# Reading a nanobody's interface with an alpha/beta hydrolase

The target is an alpha/beta hydrolase: MDVILVPGFWLDGSSWSDVTPPLVDAGHTVHTPTLRGLESTDADRRQIGLADHVQQIIELVDALDGPIVLVGHSGGGAVVHSVADRRPTRIRRVVYVDSGPQPDGVPVNSSLAGDETGVPLPPWSEFDETDLRDLTDDQLQRFREHAVPTPWGAANDGPRLVDDRRFDVPITIVGTTFTRAEMEQAIAAGVPYFAEVPRIRDVTVVELPTGHWPQFTRPVELGRILVDELAR

The starting nanobody, numbered sequentially: EVQLVESGGGLVQAGGSLRLFCAASGFTISNYYMAWLRQAPGKRREWVALIDSNGNALYADSVKDRFTISRDNAKNTVSLQMNSLKPEDTAIYFCARSTRFVLDLWGQGTQVTVSS

The predicted pose of the binder on its target:
Amino acid sequence: MDVILVPGFWLDGSSWSDVTPPLVDAGHTVHTPTLRGLESTDADRRQIGLADHVQQIIELVDALDGPIVLVGHSGGGAVVHSVADRRPTRIRRVVYVDSGPQPDGVPVNSSLAGDETGVPLPPWSEFDETDLRDLTDDQLQRFREHAVPTPWGAANDGPRLVDDRRFDVPITIVGTTFTRAEMEQAIAAGVPYFAEVPRIRDVTVVELPTGHWPQFTRPVELGRILVDELAR
Amino acid sequence: EVQLVESGGGLVQAGGSLRLFCAASGFTISNYYMAWLRQAPGKRREWVALIDSNGNALYADSVKDRFTISRDNAKNTVSLQMNSLKPEDTAIYFCARSTRFVLDLWGQGTQVTVSS
């Protein structure tokens, strides 16, 4: 099966490299695209928005035959949810890795510092301890060495969602910084981030307790979860 | 140690106004989303308003255009201005700290009662 792994902010497709082996071993064709503007620190990213990242993944989907599984980490969740909105009959399942289906019109993350030249990786002191859980000093250093500023529009735009058939696409939410119980409490209270979830007909929640980047802290376990969810 | 304390609740007539305050101690609100929720008698706790670290606000449809959430990072406080109050706004109002995803710290709440 074709599987497209979409990274979050500051990361390129290589961020998945420790996660992909079990998917390849299970016989899947794994795609790890680098989103436009995240190719290098020298890339021009001034005019790139969320819609451009969505269109990039749509073009990859349209170039493939058969059903596709999308996987989005963090900010990549907004991208993959928007692709499912635009190609609902092509997508077999969407997996959100410490992420969720971004609500219509709500900016992906408007709290991050930056400008039209990009949203750089903040100092580690600006992250919550729960985000950084299980990252070693060596991993933090390597992360910062490879990090690329995210295009401003990728963080500050909200998705445009137009096709209610997106709710027919099964999803899996892999919670690392939050538990199933915390997510259920947020939904019951009407907290906006998960507002799409009650409308989705088929929702699976998997817990993998670690920090915000399980592709670095728990890559083997994450890869096994992805194999299992692809087999549903 | 780490806590949120609400104040400003009380009894008010329908059509009136009230301002709630939330003081944070033991942490700095600067990097967090902050929220107000409410729980009416016999009902589930429901979200009312959310404000991100830059001051961008979202509101539940039932309170949009009547309520305004604000933050003061220098004073480490959040407030909720409630105008044009209705009897159905009667509830215990809670201040909460939020991640992007979930609520992880709650105050004890303050009672707001709106008489007809």

All structures and binding changes here are computational predictions, not measurements.

## The CDR loops

Which way does binding move when the nanobody takes Y to N at position 32, S to Q at 53 and F to Y at 101?

Prediction: no real change. Y101 keeps the ring's contacts with the target's D98, S99, F178, Y193 and F194, adding a hydrogen bond to D98's backbone. Q53 hydrogen-bonds to target S111, while position 32 still only grazes target D128. The starting design remains the current lead.

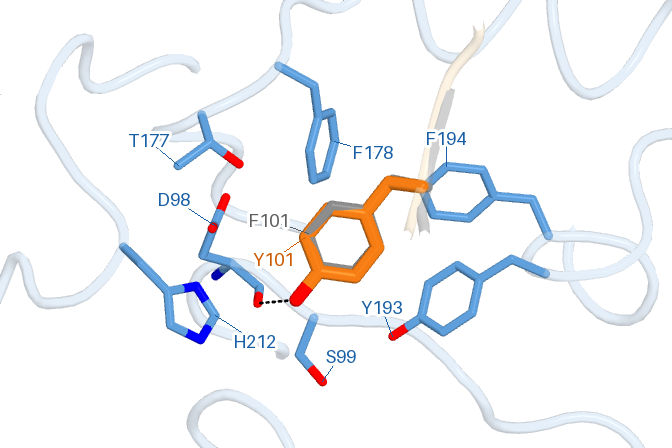
F to Y at 101 near target D98, F178, Y193 and F194, with the old side chain gray, the new orange and the target blue. Throughout, dashed lines are the polar contacts of just the one model drawn; the text follows the consensus of the predictions, so the two can differ.

With N to D at position 31, Y to L at 32 and Y to W at 33, is binding tightened or loosened?

Prediction: loosened. L32 loses touch with target D128, and W33 only brushes target S111. D31 puts a negative charge beside target E126, which may be unfavorable.

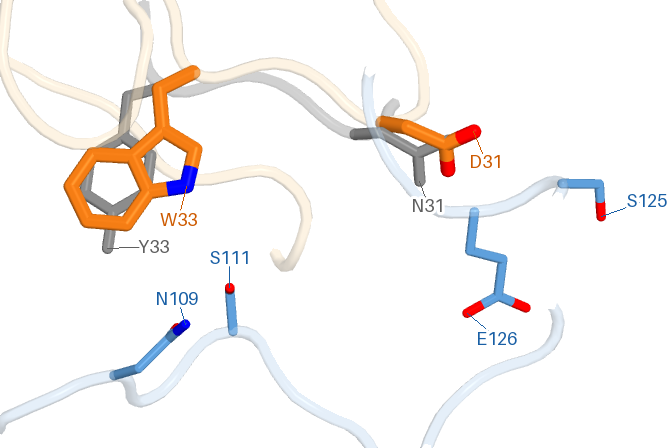
N to D at 31 and Y to W at 33, with target S111 and E126.

## CDR2 and the tip of CDR3

Where does a candidate with D to Q at position 52, N to Y at 54 and V to L at 102 stand against the current lead?

Prediction: far behind. Binder D52 and N54 hydrogen-bonded to target S110, and V102 sat against target F178 and E182. The larger replacements may not fit, but no reliable binding arrangement emerges to show why.

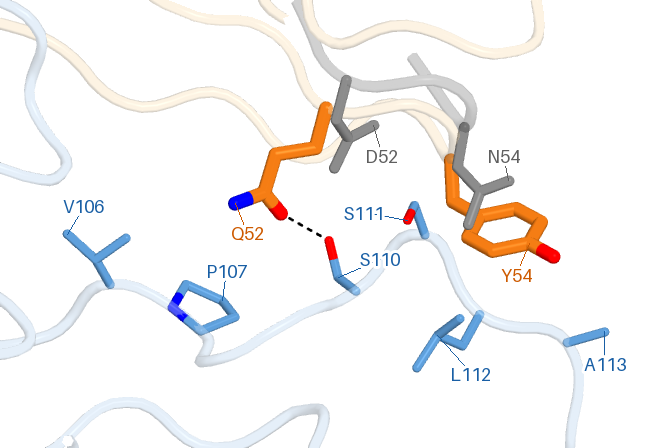
D to Q at 52 and N to Y at 54, with target S110 and S111.

Do D to V at position 52, L to F at 58 and F to V at 101 weaken or strengthen binding?

Prediction: they weaken it greatly, again leaving the placement uncertain. Valine cannot make D52's side-chain hydrogen bond or fill the space of F101's ring. Binder L58, which lay against target P192, changes too, so the blame cannot be assigned.

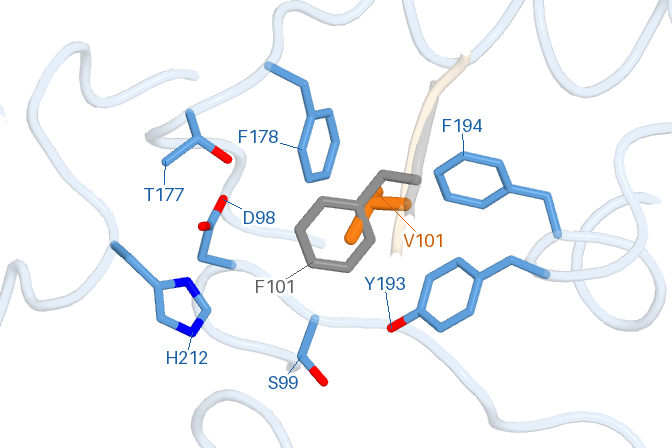
F to V at 101, with target F178, Y193 and F194.

Should F to I at position 101 keep, gain or lose binding?

Prediction: likely to lose it. Isoleucine still meets the target's F178, Y193 and F194 but no longer reaches its D98 and S99. Binder W47 also loses target V191, and new contacts from Y32 and R100 do not compensate. This pocket seems to prefer a broad aromatic ring to a branched side chain.

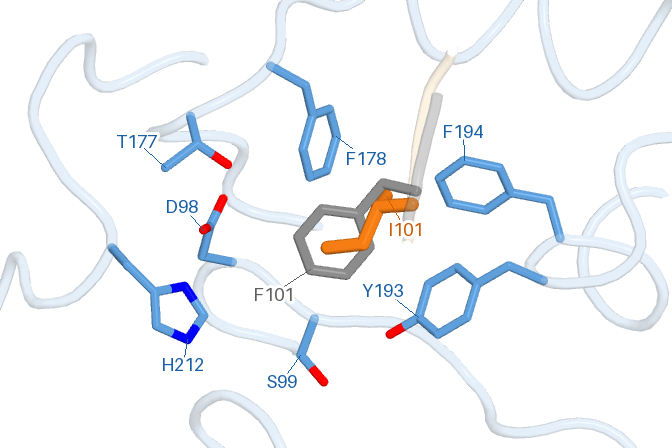
F to I at 101, with target D98, S99, F178, Y193 and F194.

## CDR1 and the target's acidic stretch

How does binding respond to Y to R at position 32, S to A at 53 and T to N at 99?

Prediction: it improves greatly. Where tyrosine only skimmed target D128, R32 lies against it and forms salt bridges with D128 and E129. A53 settles onto target S111 with a backbone hydrogen bond, and N99 lightly touches target T177. Charge pairing is a plausible explanation, though no change is isolated. All three enter the current lead.

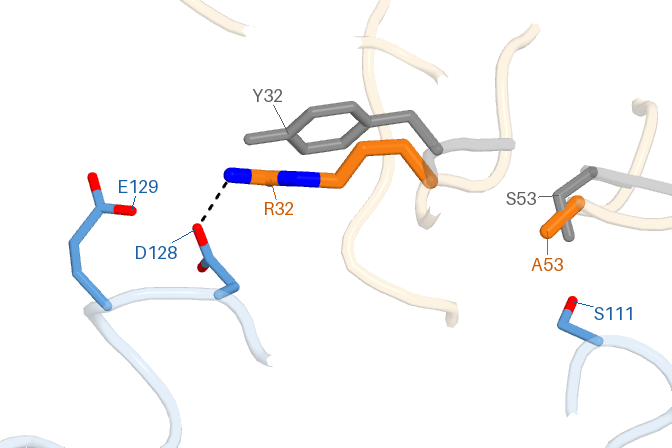
Y to R at 32 and S to A at 53, with target S111, D128 and E129.

Does N to F at position 31 tighten or loosen binding?

Prediction: it tightens it. In the current lead, N31 rests on target E126 and hydrogen-bonds to its backbone. F31 keeps only the packing, and binder N56 loses its bond to target S110. The ring may cover the glutamate's carbon chain better, though the contacts alone don't explain the gain. F31 is carried forward.

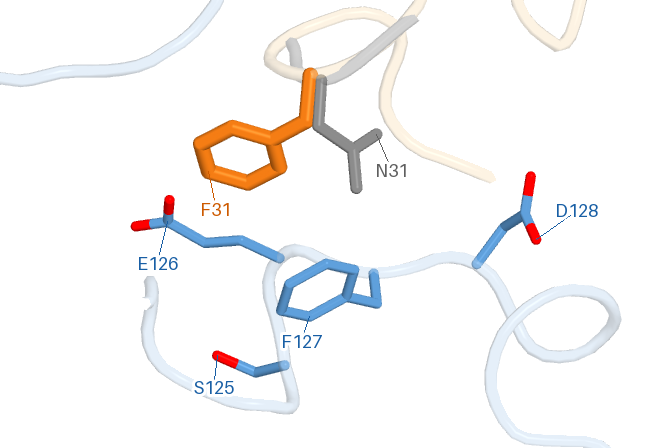
N to F at 31, with target E126 and its neighbors.

## Around the aromatic pocket

Where do N to E at position 54, R to H at 100 and F to H at 101 leave a candidate?

Prediction: far behind the current lead. E54 loses asparagine's bond to the backbone of target S110. H101 retains target Y193 and F194 but gives up D98, F178 and H212, perhaps because it is smaller and more polar. H100's new hydrogen bonds to target D131 and H212 do not rescue the candidate.

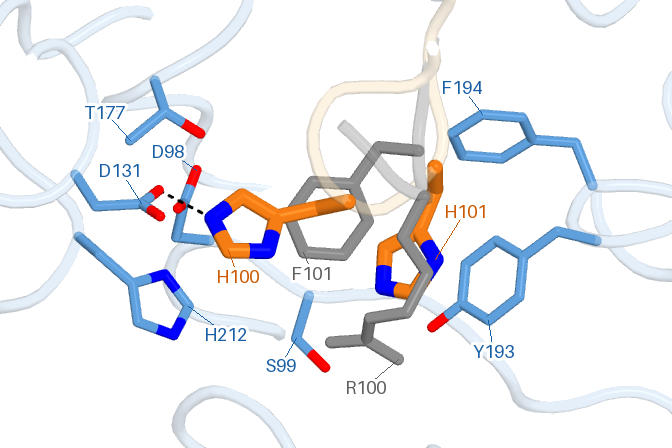
R to H at 100 and F to H at 101, with target D131, Y193, F194 and H212.

Is binding weakened or strengthened by F to I at position 31, R to K at 100 and V to I at 102?

Prediction: greatly weakened. I31 still meets target E126, and K100 gains a bond to target V108's backbone. But I102 loses valine's contacts with target M183 and A186, while binder F101 slips off target D98 and F178. The extra bulk at 102 may displace the loop.

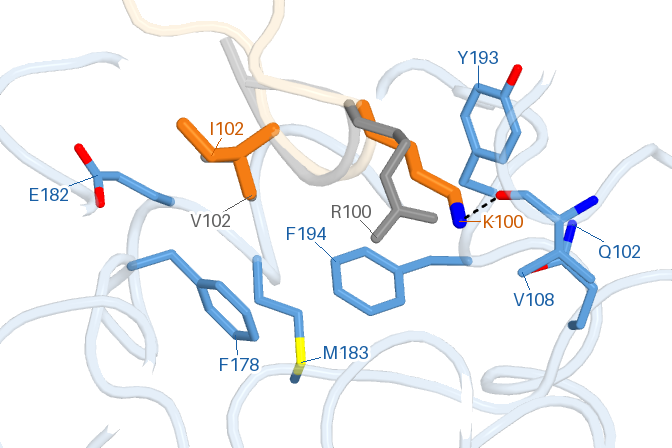
R to K at 100 and V to I at 102, with target V108, F178, E182 and M183.

Would S to R at position 30, R to Y at 32 and Y to D at 33 keep, gain or lose binding?

Prediction: likely to lose it. Y32 trades the salt bridge with target D128 for a hydrogen bond, and R30 finds no lasting partner. D33 bonds to target S111 and Y193, but binder F101 and V102 shed contacts. The result fits a preference for positive charge at 32.

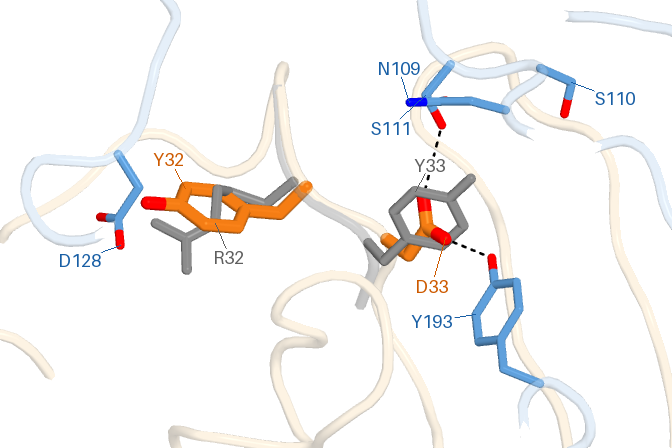
R to Y at 32 and Y to D at 33, with target S111, D128 and Y193.

Which way does S to M at position 98 move binding?

Prediction: downward. The binder's serine had no stable contact, and methionine merely grazes target V191. Binder Y33 gains target Y193, but F101 loses target D98 and H212, and V102 loses A186. In this setting, the longer side chain may shift CDR3 while gaining little itself.

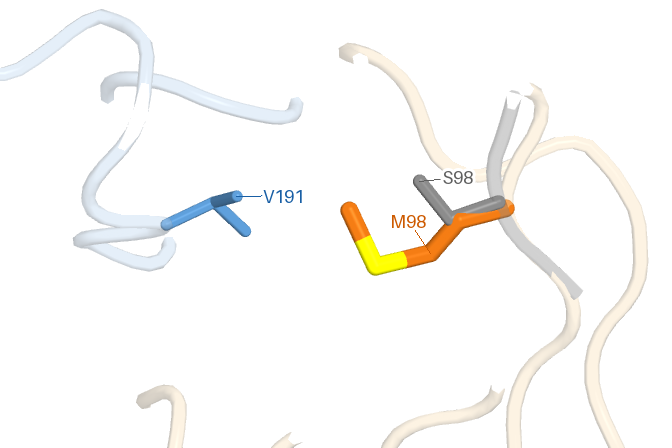
S to M at 98, with target V191.

With D to N at position 52, R to T at 100 and F to Y at 101, is binding tighter or looser?

Prediction: much looser. N52 preserves the bond to target S110, T100 brushes target Y193, and Y101 bonds to target D98's backbone but loses H212. These modest differences don't explain the drop. Y101 appeared earlier without a net cost, so the lost charges at 52 and 100 are suspects.

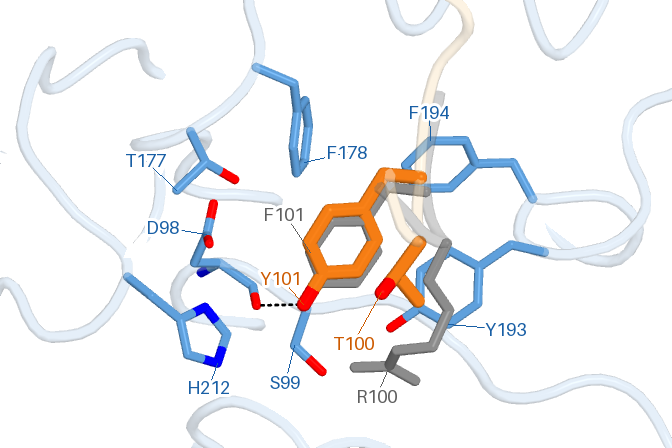
R to T at 100 and F to Y at 101, with target D98, F178, Y193 and H212.

## Beside the target's S110 and S111

Where does Y to N at position 33 stand against the current lead?

Prediction: about level. Asparagine only skims target S111, where tyrosine rested, and binder A53 loses its hold there. Meanwhile, binder D52 gains contact with S111 and N56 bonds to target S110. The exchanges appear to balance, and the current lead stays.

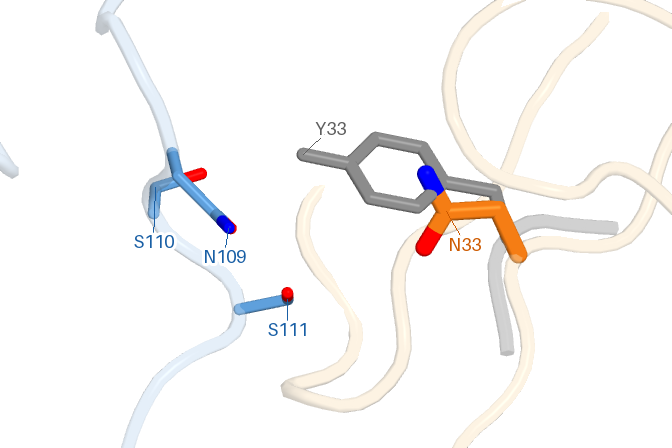
Y to N at 33, with target N109, S110 and S111.

Do F to M at position 31, D to P at 52 and N to G at 56 strengthen or weaken binding?

Prediction: they weaken it sharply. M31 still rests on target E126, but P52 touches target S110 without hydrogen-bonding, and G56 loses touch altogether. Binder N54 also loses its bond to S110, suggesting that proline and glycine disturb CDR2's shape.

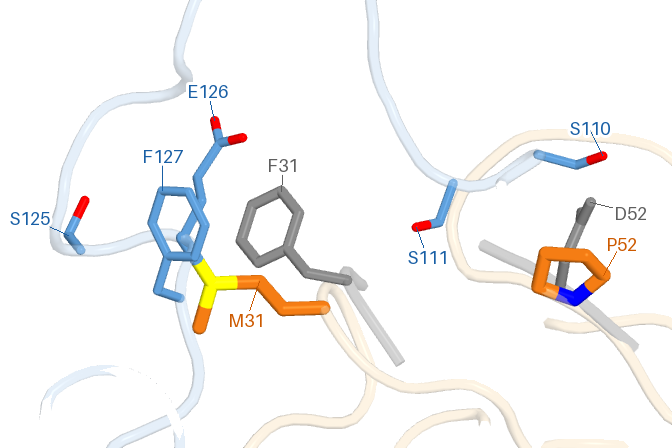
F to M at 31 and D to P at 52, with target S110 and E126.

Is a candidate with Y to I at position 33, A to M at 53 and L to I at 103 expected to keep, gain or lose binding?

Prediction: likely to lose a great deal. I103 meets target V191 as leucine did. However, I33 leaves target S111, M53 loses the backbone bond to it, and binder D52 loses its bond to target S110. Methionine may crowd this polar loop.

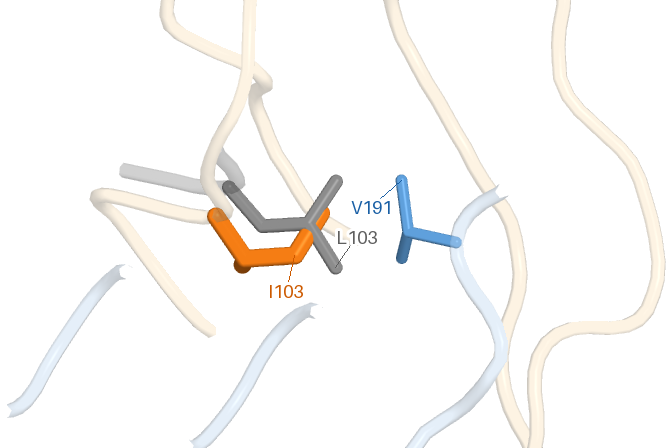
L to I at 103, with target V191.

What happens to binding with A to D at position 53, N to S at 54 and L to T at 103?

Prediction: it deteriorates sharply. The original residues held target S111, S110 and V191, respectively. Added charge, shorter reach or lost hydrophobic surface could each matter, but the modelled complex is too uncertain to tell.

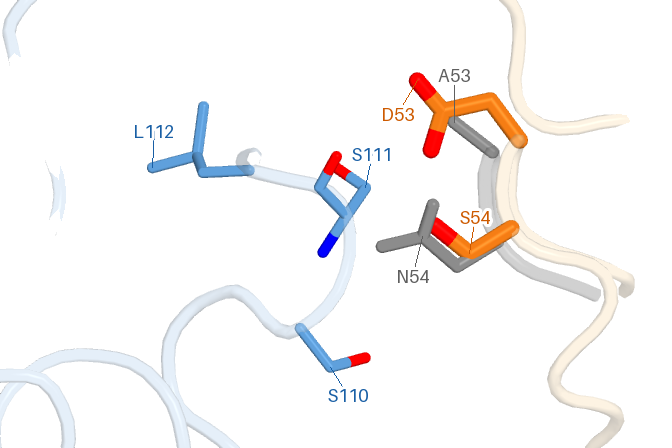
A to D at 53 and N to S at 54, with target S110, S111 and L112.

## Near the target's Y193 and D128

Do Y to N at position 33, S to M at 98 and D to T at 104 tighten or loosen binding?

Prediction: they tighten it. Binder M98 and L50 now pack against target Y193, which N33 lightly touches, and R32 gains a bond to target E126's backbone. T104 makes no lasting contact but removes a negative charge near target D128.

Alone, N33 was neutral and M98 unfavorable. Relieved repulsion may explain the difference, or the smaller N33 may make room for M98; T104 is never tested alone. All three changes are kept.

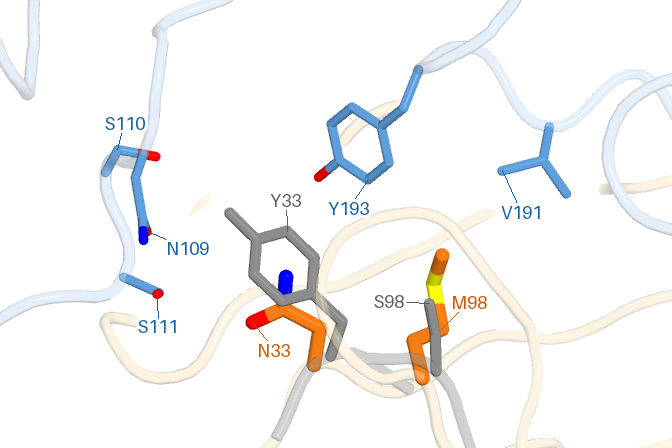
Y to N at 33 and S to M at 98, with target S111, V191 and Y193.

## What this target wants

That candidate is the best overall, with a confidently modelled interface and predicted binding far better than the starting design's: EVQLVESGGGLVQAGGSLRLFCAASGFTISFRNMAWLRQAPGKRREWVALIDANGNALYADSVKDRFTISRDNAKNTVSLQMNSLKPEDTAIYFCARMNRFVLTLWGQGTQVTVSS

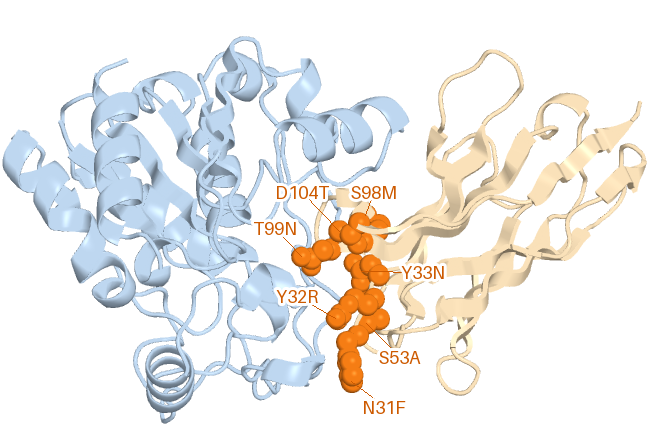
The final complex, with the target pale blue, the binder pale orange and side chains that differ from the start as orange spheres.

The predictions favor an aromatic ring at binder position 101, against target F178, Y193 and F194, with a compact V102 beside it. Binder L50 and M98 add hydrophobic cover on Y193, though methionine is favored only alongside N33 and T104. Framework W47 holds target A189 through P192, and W106 meets Q185; neither was varied.

Facing the target's acidic residues, they favor F31 on E126, positive R32 at D128 and an uncharged residue at 104. In the final model, binder N99 hydrogen-bonds to target T130 and D131, while R100 forms salt bridges with target D98 and D131.

At target S110 and S111, they favor short side chains: hydrogen-bonding D52 and N54 around a small A53.

The predictions argue against a branched side chain at 101 and, less directly, against acidic residues facing the acidic stretch. Every candidate replacing binder D52, N54, R100, V102 or L103 fares far worse, although each carries several changes, so those positions call for caution without any one being proven essential.